# Reading the interface of a minibinder against Coiled-coil domain containing 42

The target is Coiled-coil domain containing 42 from Boreoeutheria, possibly a single domain of it: MARYKTLVSMHSDLMQSAQEGQEKIERAKARLARYMEEKDDEVLQHNNELARLQMRFDRARSDVIIWESRWAHIQNTAAKKTLLLGTIKMATLNLFQIVSKQLKETTEVSLEDTHKQLDMIQQFIQDLTDIWAEVKKKDQQQIRV

The starting design is a minibinder of 72 residues: SGSSEEESEENRASAKKMLKKAKKLLKKLEKEEKKIEEEGGSEEDEELLALVRYLRSLTRGLIGIINEFLAL

In silico complex, binder last:
């Protein structure tokens, strides 16, 4: 009686211990599976953030290139305008000096007043042609005589 | 800035006015050149013709430069 009860109790204890052991294994497997899933999700989140940062960087880099190109064009256009304005002033002054020398005029005009120089060039050309026309007229009158 | 934009518009308006004056001058020089070529024959007429041709050439150059500025 006592020996049989001891063997039954030992078998029950061993069966419970085996079941508890198997339950521990299944819980460990479940924890490992959750841990692996959590790590996979973290990697996915990091990869998505990296992709977003790369897109922002590429856009910013493209914007810098575009603005640098626009700035270079603005600077080049401004330089060309400055050079051409200076060339216009020098060409007008050269014309003014040539005509003034021919008429022996010593009119004082600002070297920076290009509009007045051009207006005076026009008047000087008219004066030159009027003088030439009067000389021609006098020559014709002298022939009659 | 606003100062830069106003200066640019004034320069453009000024260049257009100069272009009109330079074209008027060119037409006058071409007219006088032709007149001297038809009536000239003396040494003094030849000197005047050379001067008018030189001034015409310079005026054409000026017009070209102004047009380049206005194209910008």
């Amino acid at each position: 009686m006592a020996r049989y009860k001891t063997l039954v109790s030992m078998h029950s204890d061993l069966m419970q211990s085996a079941q508890e052991g198997q339950e521990k294994i299944e819980r460990a497997k479940a924890r490992l599976a959750r841990y692996m899933e959590e790590k996979d999700d973290e990697v996915l989140q990091h990869n998505n953030e990296l992709a977003r940062l790369q897109m922002r960087f590429d856009r910013a880099r493209s914007d810098v290139i575009i603005w640098e190109s626009r700035w270079a064009h603005i600077q080049n256009t401004a330089a060309k305008k400055t050079l051409l304005l200076g060339t216009i002033k020098m060409a007008t002054l050269n014309l003014f000096q040539i005509v003034s020398k021919q008429l022996k005029e010593t009119t004082e005009v600002s070297l920076e007043d290009t509009h007045k120089q051009l207006d005076m060039i026009q008047q000087f050309i008219q004066d030159l042609t009027d003088i030439w026309a009067e000389v021609k007229k006098k020559d014709q009158q002298q022939i009659r005589v | 800035s606003g100062s830069s934009e106003e200066e640019s518009e004034e320069n453009r308006a000024s260049a257009k006015k100069m272009l009109k004056k330079a074209k008027k001058l060119l037409k006058k020089l071409e007219k006088e050149e032709k007149k001297i070529e038809e009536e000239g024959g003396s040494e003094e007429d030849e000197e005047l013709l050379a001067l008018v041709r030189y001034l015409r050439s310079l005026t054409r150059g000026l017009i070209g430069i102004i047009n380049e500025f206005l194209a910008l």

The site lies on target helices, from Thr77 to Gln102 and from Thr114 to Lys136, and the binder lays two helices against it. All structures and outcomes here are predictions, with no measured affinities behind them. Each variant is compared with the reference, the best design up to that point.

## 1. L25I, D45E and L51M

Problem: What follows from conservative mutations at binder position 25 in helix 1 and positions 45 and 51 in helix 2?

Solution: With L25I, D45E and L51M, the modelled interface improves, and this variant becomes the reference. Ile25 still meets target Ile121 and Gln122, and Met51 still meets target Gln102. Glu45 rests against target Trp132, whereas Asp45 hydrogen-bonded to it and formed a salt bridge with target Lys136. Binder Glu39 now pairs with that lysine, while binder Ile36 and Leu48 lose some packing. No single mutation can be credited.

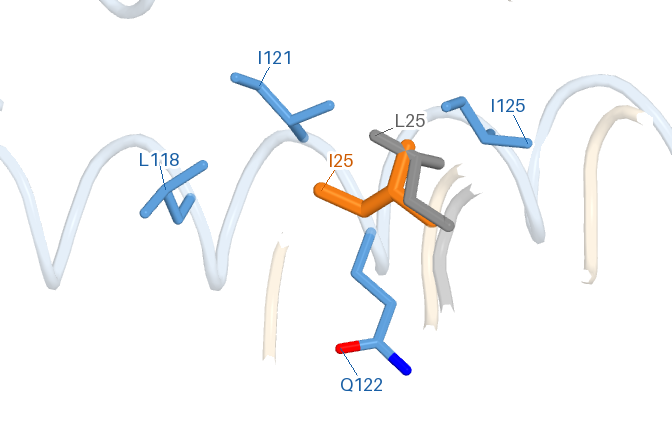
L25I beside target Ile121 and Gln122, with the old side chain gray, the new one orange and target residues blue. Only one of the repeated predictions is pictured each time, with dashes for its possible hydrogen bonds; some don't hold up in repeat predictions, and the text doesn't count them.

## 2. K28R

Problem: Does it matter whether binder position 28, in helix 1, is lysine or arginine?

Solution: K28R leaves the modelled interface about the same, so the reference stays. Lys28 hydrogen-bonds to target Gln126 and touches Thr129. Arginine hydrogen-bonds to both and also reaches target Ile125. The added bond brings no clear benefit, perhaps because water could satisfy these polar groups just as well.

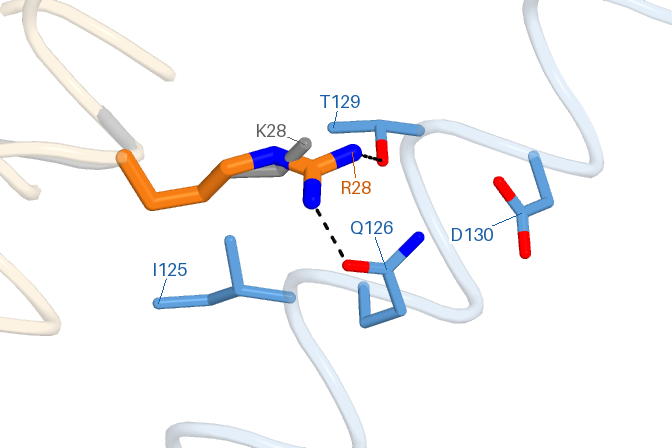
K28R near target Ile125, Gln126 and Thr129.

## 3. L72A

Problem: What happens when the binder's last residue, in the loop after helix 2, becomes alanine?

Solution: The modelled interface deteriorates sharply with L72A, which is not kept. Leu72 lies against target Lys80 and Lys81, whereas the alanine variant cannot be placed reliably on the target. Lysine has a long hydrocarbon stem beneath its charge, and leucine may secure this end of the binder by covering those stems.

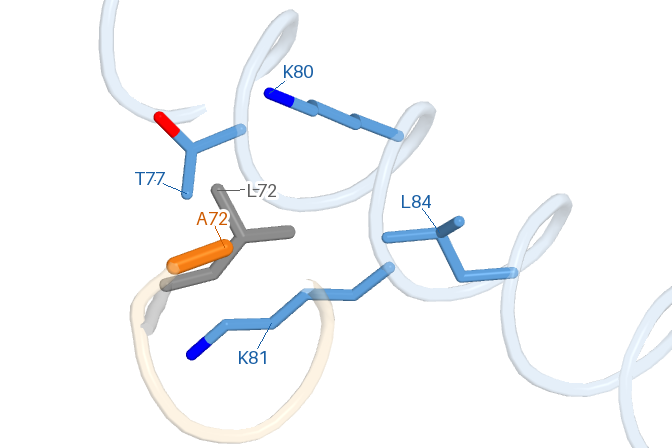
L72A beside target Lys80 and Lys81.

## 4. S14Q

Problem: How does a longer polar side chain fare at binder position 14, in helix 1?

Solution: Under S14Q the modelled interface deteriorates, and serine stays. Ser14 makes a hydrogen bond to target His115, while glutamine touches the histidine without bonding to it. The short hydroxyl probably sits at a distance that the longer amide overshoots.

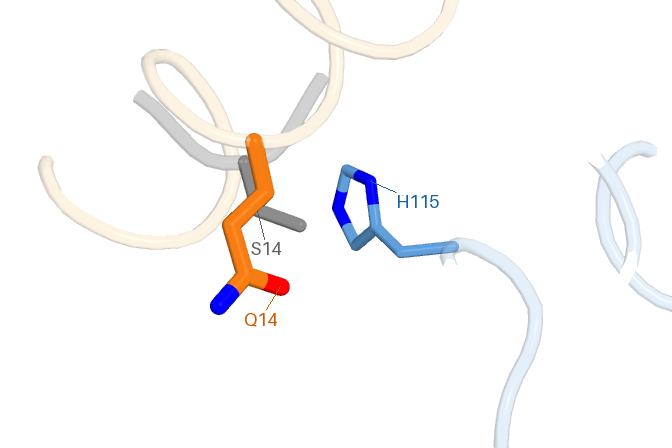
S14Q beside target His115.

## 5. K17R and E39V

Problem: What comes of arginine at position 17 and valine at position 39 of the binder's first helix?

Solution: K17R with E39V leaves the modelled interface essentially level, and neither is carried forward. Arg17 only grazes target His115, against which Lys17 rested. Val39 keeps contact with target Lys136 but cannot form the salt bridge, and binder Phe69 gains contact with target Ile88. The bridge seems dispensable here, although opposing effects could be cancelling.

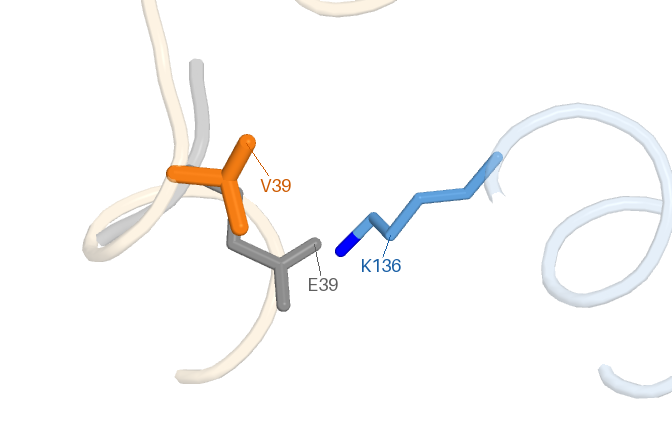
E39V beside target Lys136.

## 6. M51L and E68L

Problem: How does the design respond to leucines at binder positions 51 and 68, in helix 2?

Solution: The modelled interface improves with M51L and E68L, and both enter the reference. Position 51 returns to its starting residue, still against target Gln102. Leu68 meets target Leu84 as the glutamate did, plausibly giving it a more compatible, nonpolar neighbour. Elsewhere, binder Ile25 gains target Leu118, and binder Lys28 loses target Thr129. The contributions of the two mutations cannot be separated.

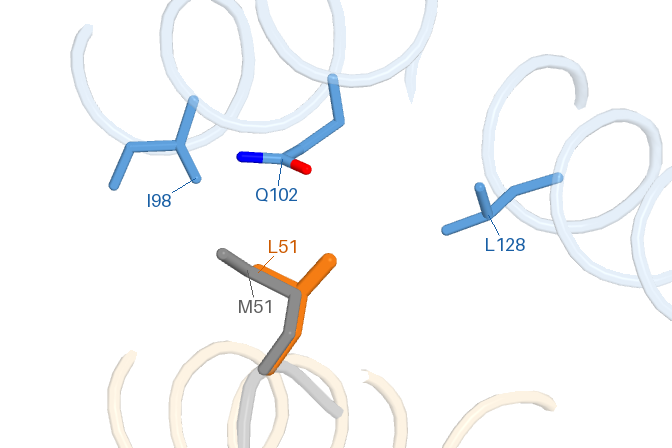
M51L near target Ile98, Gln102 and Leu128.

## 7. K28H, E39P and L55E

Problem: What is the effect of histidine and proline in the binder's first helix, with glutamate in its second?

Solution: With K28H, E39P and L55E, the modelled interface deteriorates, and the reference stands. The binder sits differently. Leu55 lay among target Leu95, Ile98 and Val99, but Glu55 meets target Leu128 and hydrogen-bonds to Thr129. His28 loses the bond to target Gln126, and Pro39 gives up target Lys136 without finding a lasting partner. A charge facing a hydrophobic patch could drive the shift, as could proline's tendency to disrupt helices.

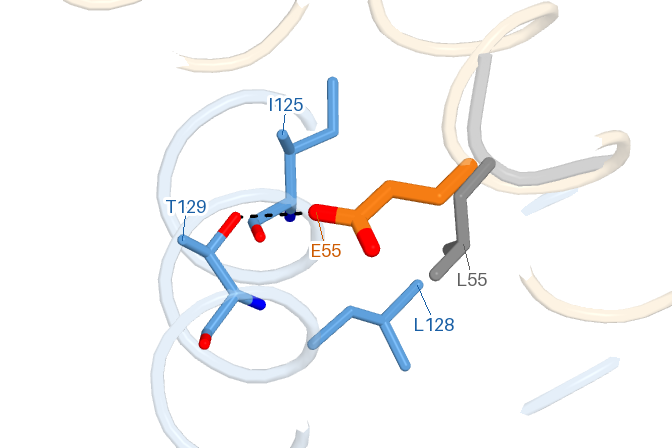
L55E near target Ile125, Leu128 and Thr129, with the old binder laid onto the new pose.

## 8. K21S, E45Q and F69W

Problem: What if binder Lys21 and Glu45 become neutral while Phe69, in helix 2, becomes tryptophan?

Solution: K21S, E45Q and F69W make the modelled interface deteriorate greatly, and all are dropped. In the reference, Lys21 and Glu45 form salt bridges with target Asp119 and Lys136, and Phe69 nestles among target Lys81, Leu84, Leu85 and Ile88. The variant has no dependable placement. Lost charge pairs or crowding by the larger ring might be responsible.

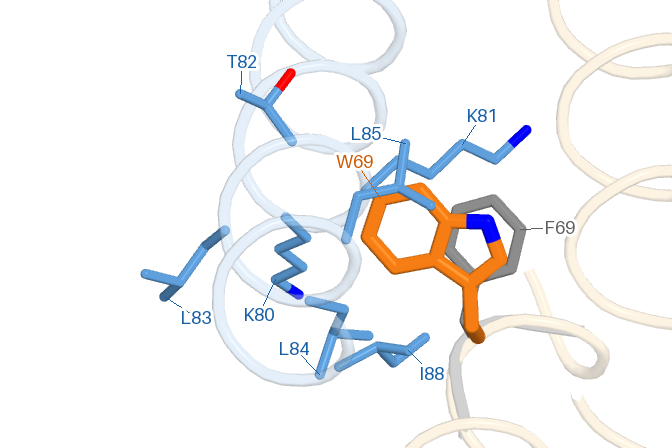
F69W near target Lys81, Leu84, Leu85 and Ile88, with the variant laid onto the earlier design's pose.

## 9. L68E and L72A

Problem: How do glutamate at position 68 and alanine at position 72 behave together at the binder's C-terminal end?

Solution: The modelled interface deteriorates severely under L68E and L72A, so both leucines remain. They touched target Leu84, Lys80 and Lys81, and without them no trustworthy arrangement emerges. L72A alone did similar harm in an earlier reference, so this says little about position 68.

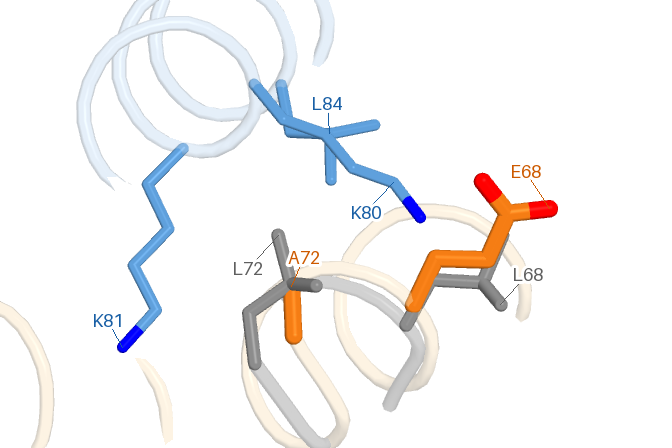
L72A and L68E near target Lys80, Lys81 and Leu84.

## 10. F69V

Problem: What does exchanging the ring at binder position 69 for a small branched side chain do?

Solution: With F69V the modelled interface holds roughly steady, and the reference keeps phenylalanine. Valine loses target Lys81 but retains Leu84, Leu85 and Ile88. Nonpolar contact with that patch appears sufficient, even without an aromatic ring.

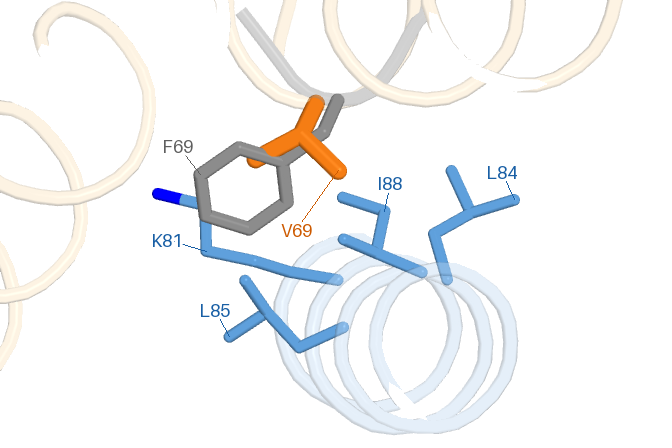
F69V among target Lys81, Leu84, Leu85 and Ile88.

## 11. K21R, E32R and I66W

Problem: What results from two arginines in the binder's first helix and a tryptophan in its second?

Solution: Given K21R, E32R and I66W, the modelled interface deteriorates drastically, and none is kept. Previously Lys21 met target Leu118 and Asp119, Glu32 met target Thr129, and Ile66 met target Ile88. The new complex is too uncertain for its contacts to be read. Tryptophan may be too bulky beside Ile88, but the arginines cannot be excluded.

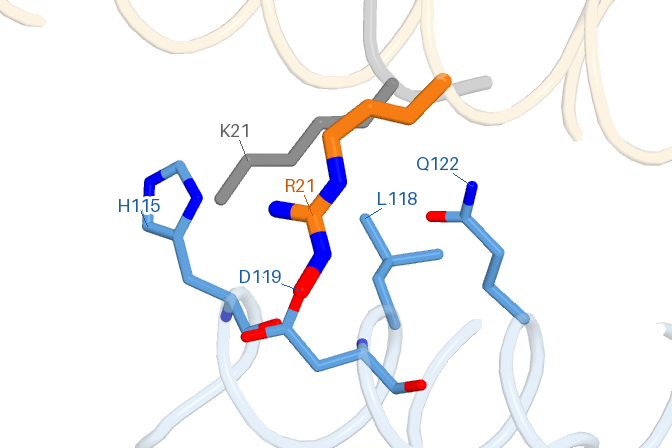
K21R near target Leu118 and Asp119.

## 12. N11Y and L55F

Problem: How do aromatic residues fare at binder positions 11, in helix 1, and 55, in helix 2?

Solution: The modelled interface deteriorates with N11Y and L55F, leaving the reference in place. Tyr11 touches target Leu85 as asparagine did. Phe55 keeps target Ile98 and Val99 but trades Leu95 for Gln102. The flat ring may fit this patch less well than leucine, though tyrosine could share the blame.

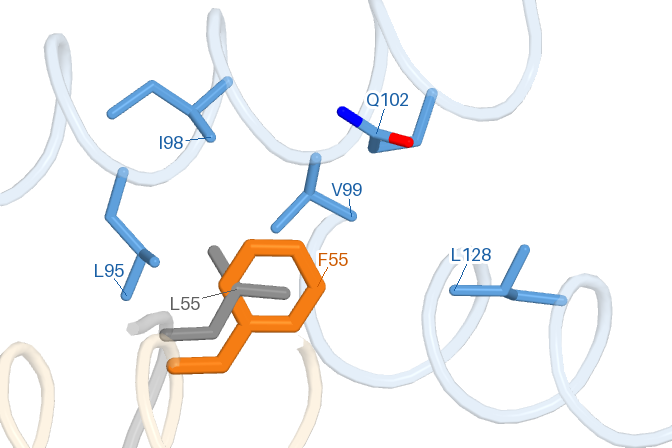
L55F among target Leu95, Ile98, Val99 and Gln102.

## 13. L62Q

Problem: What happens when binder Leu62, in helix 2, becomes a polar residue of similar size?

Solution: L62Q causes the modelled interface to deteriorate steeply, and leucine is retained. Leu62 presses against target Ile88, while glutamine instead hydrogen-bonds to target Thr92. Binder Leu55 also loses target Ile98, and binder Leu72 gains a backbone hydrogen bond to target Lys81. The new bonds apparently fail to repay the lost packing and the cost of stripping water from an amide.

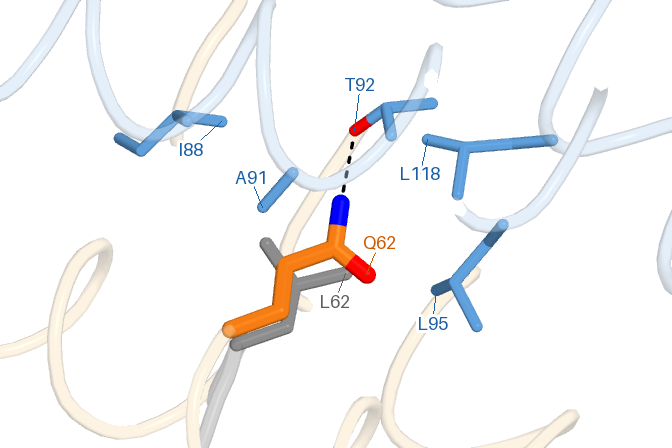
L62Q near target Ile88, Thr92 and Leu95.

## 14. E32W

Problem: What does a large aromatic side chain do at binder position 32, in helix 1?

Solution: With E32W the modelled interface improves, making this the reference. Glutamate touched only target Thr129, whereas tryptophan spans Leu128, Thr129 and Trp132. Its broad ring probably covers nonpolar surface that glutamate left open. Binder Lys24 and Lys28 also gain target Gln122, and binder Lys35 gains target Trp132, although binder Tyr54 loses target Ile98.

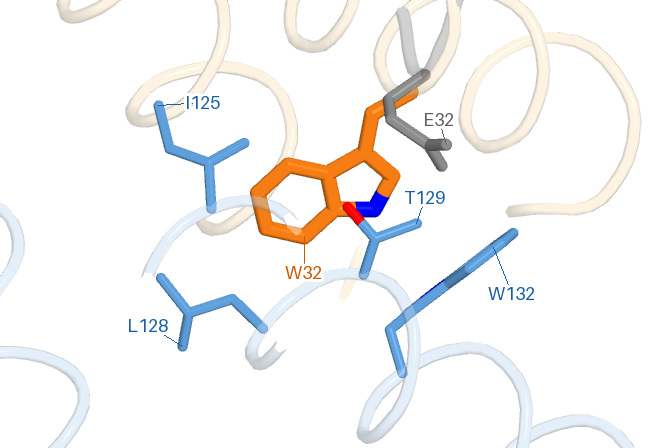
E32W beside target Leu128, Thr129 and Trp132.

## 15. S8T

Problem: Does an extra methyl group at binder position 8, early in helix 1, make a difference?

Solution: After S8T the modelled interface is much as before, and serine stays. Ser8 only brushes target Lys81, and threonine has no consistent partner, which suggests a position at the margin of the interface.

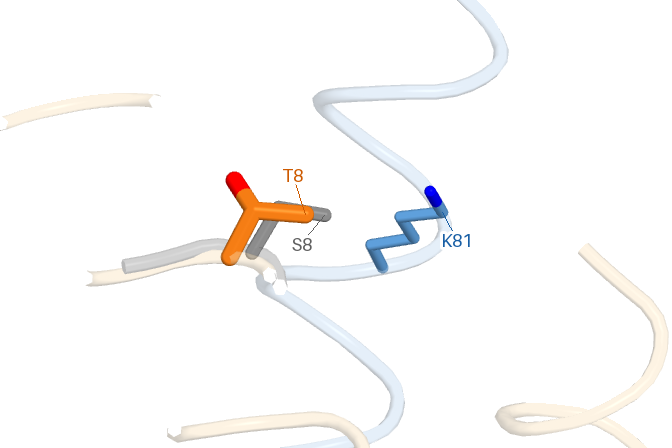
S8T near target Lys81.

## 16. I25H, K35L and E45M

Problem: How does the binder fare with histidine at 25 and leucine at 35 in helix 1, plus methionine at 45 in helix 2?

Solution: The modelled interface deteriorates heavily with I25H, K35L and E45M, which are not adopted. His25 keeps target Leu118, Ile121 and Gln122, adding Ile125 and a hydrogen bond to the Leu118 backbone. Leu35 stays against target Trp132. Met45 touches that ring too, but loses glutamate's hydrogen bond to it and the salt bridge to target Lys136. Binder Lys21 also loses packing against target Asp119. Those losses, or a polar histidine in largely hydrophobic surroundings, may explain the outcome.

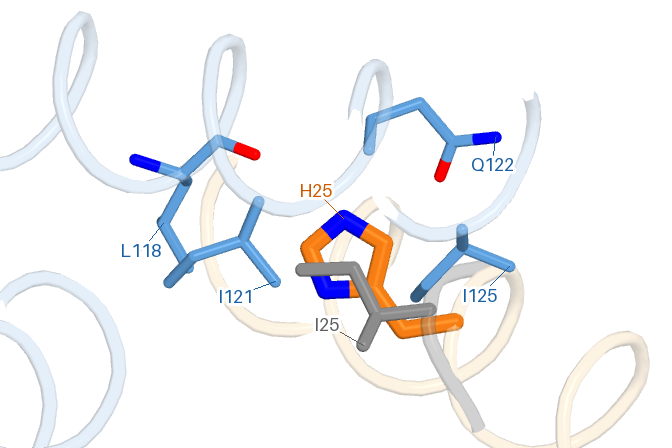
I25H among target Leu118, Ile121, Gln122 and Ile125.

## The final design and what the target wants

The best design overall is variant 14: SGSSEEESEENRASAKKMLKKAKKILKKLEKWEKKIEEEGGSEEEEELLALVRYLRSLTRGLIGIINLFLAL

It carries L25I, D45E, E68L and E32W, and its modelled interface is confidently predicted and greatly improved over the start.

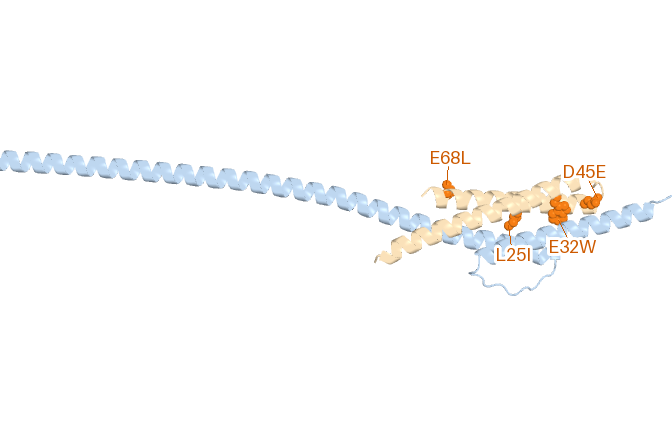
The final complex, with the target pale blue, the binder pale orange and side chains that differ from the start as orange spheres.

Along binder helix 2, the predictions favor a hydrophobic stripe: Leu55 and Leu58 around target Leu95, and Leu62, Ile65 and Ile66 around target Ile88. Position 69 accepts phenylalanine or valine, and the terminal Leu72 covers target Lys80 and Lys81. Leu68 is less certain, since it was never tested alone and has no clear contact in the final model.

Along binder helix 1, they favor nonpolar Met18, Ile25 and Leu29 against target Leu118, Ile121 and Ile125, with tryptophan at 32 reaching target Leu128 and Trp132. Polar contacts accompany this packing: binder Ser14 with target His115, Lys21 with Asp119, Lys28 with Gln126, and Glu45 of helix 2 with Trp132 and Lys136.

The predictions most clearly disfavor polar glutamine at 62, shortening Leu72 to alanine, and lengthening Ser14 to glutamine. Combined mutations also suggest caution with a charge or ring at 55, tryptophan at 66 or 69, histidine at 25, proline at 39 and a neutral residue at 45. Here, an added hydrogen bond is not predicted to make up for lost hydrophobic fit.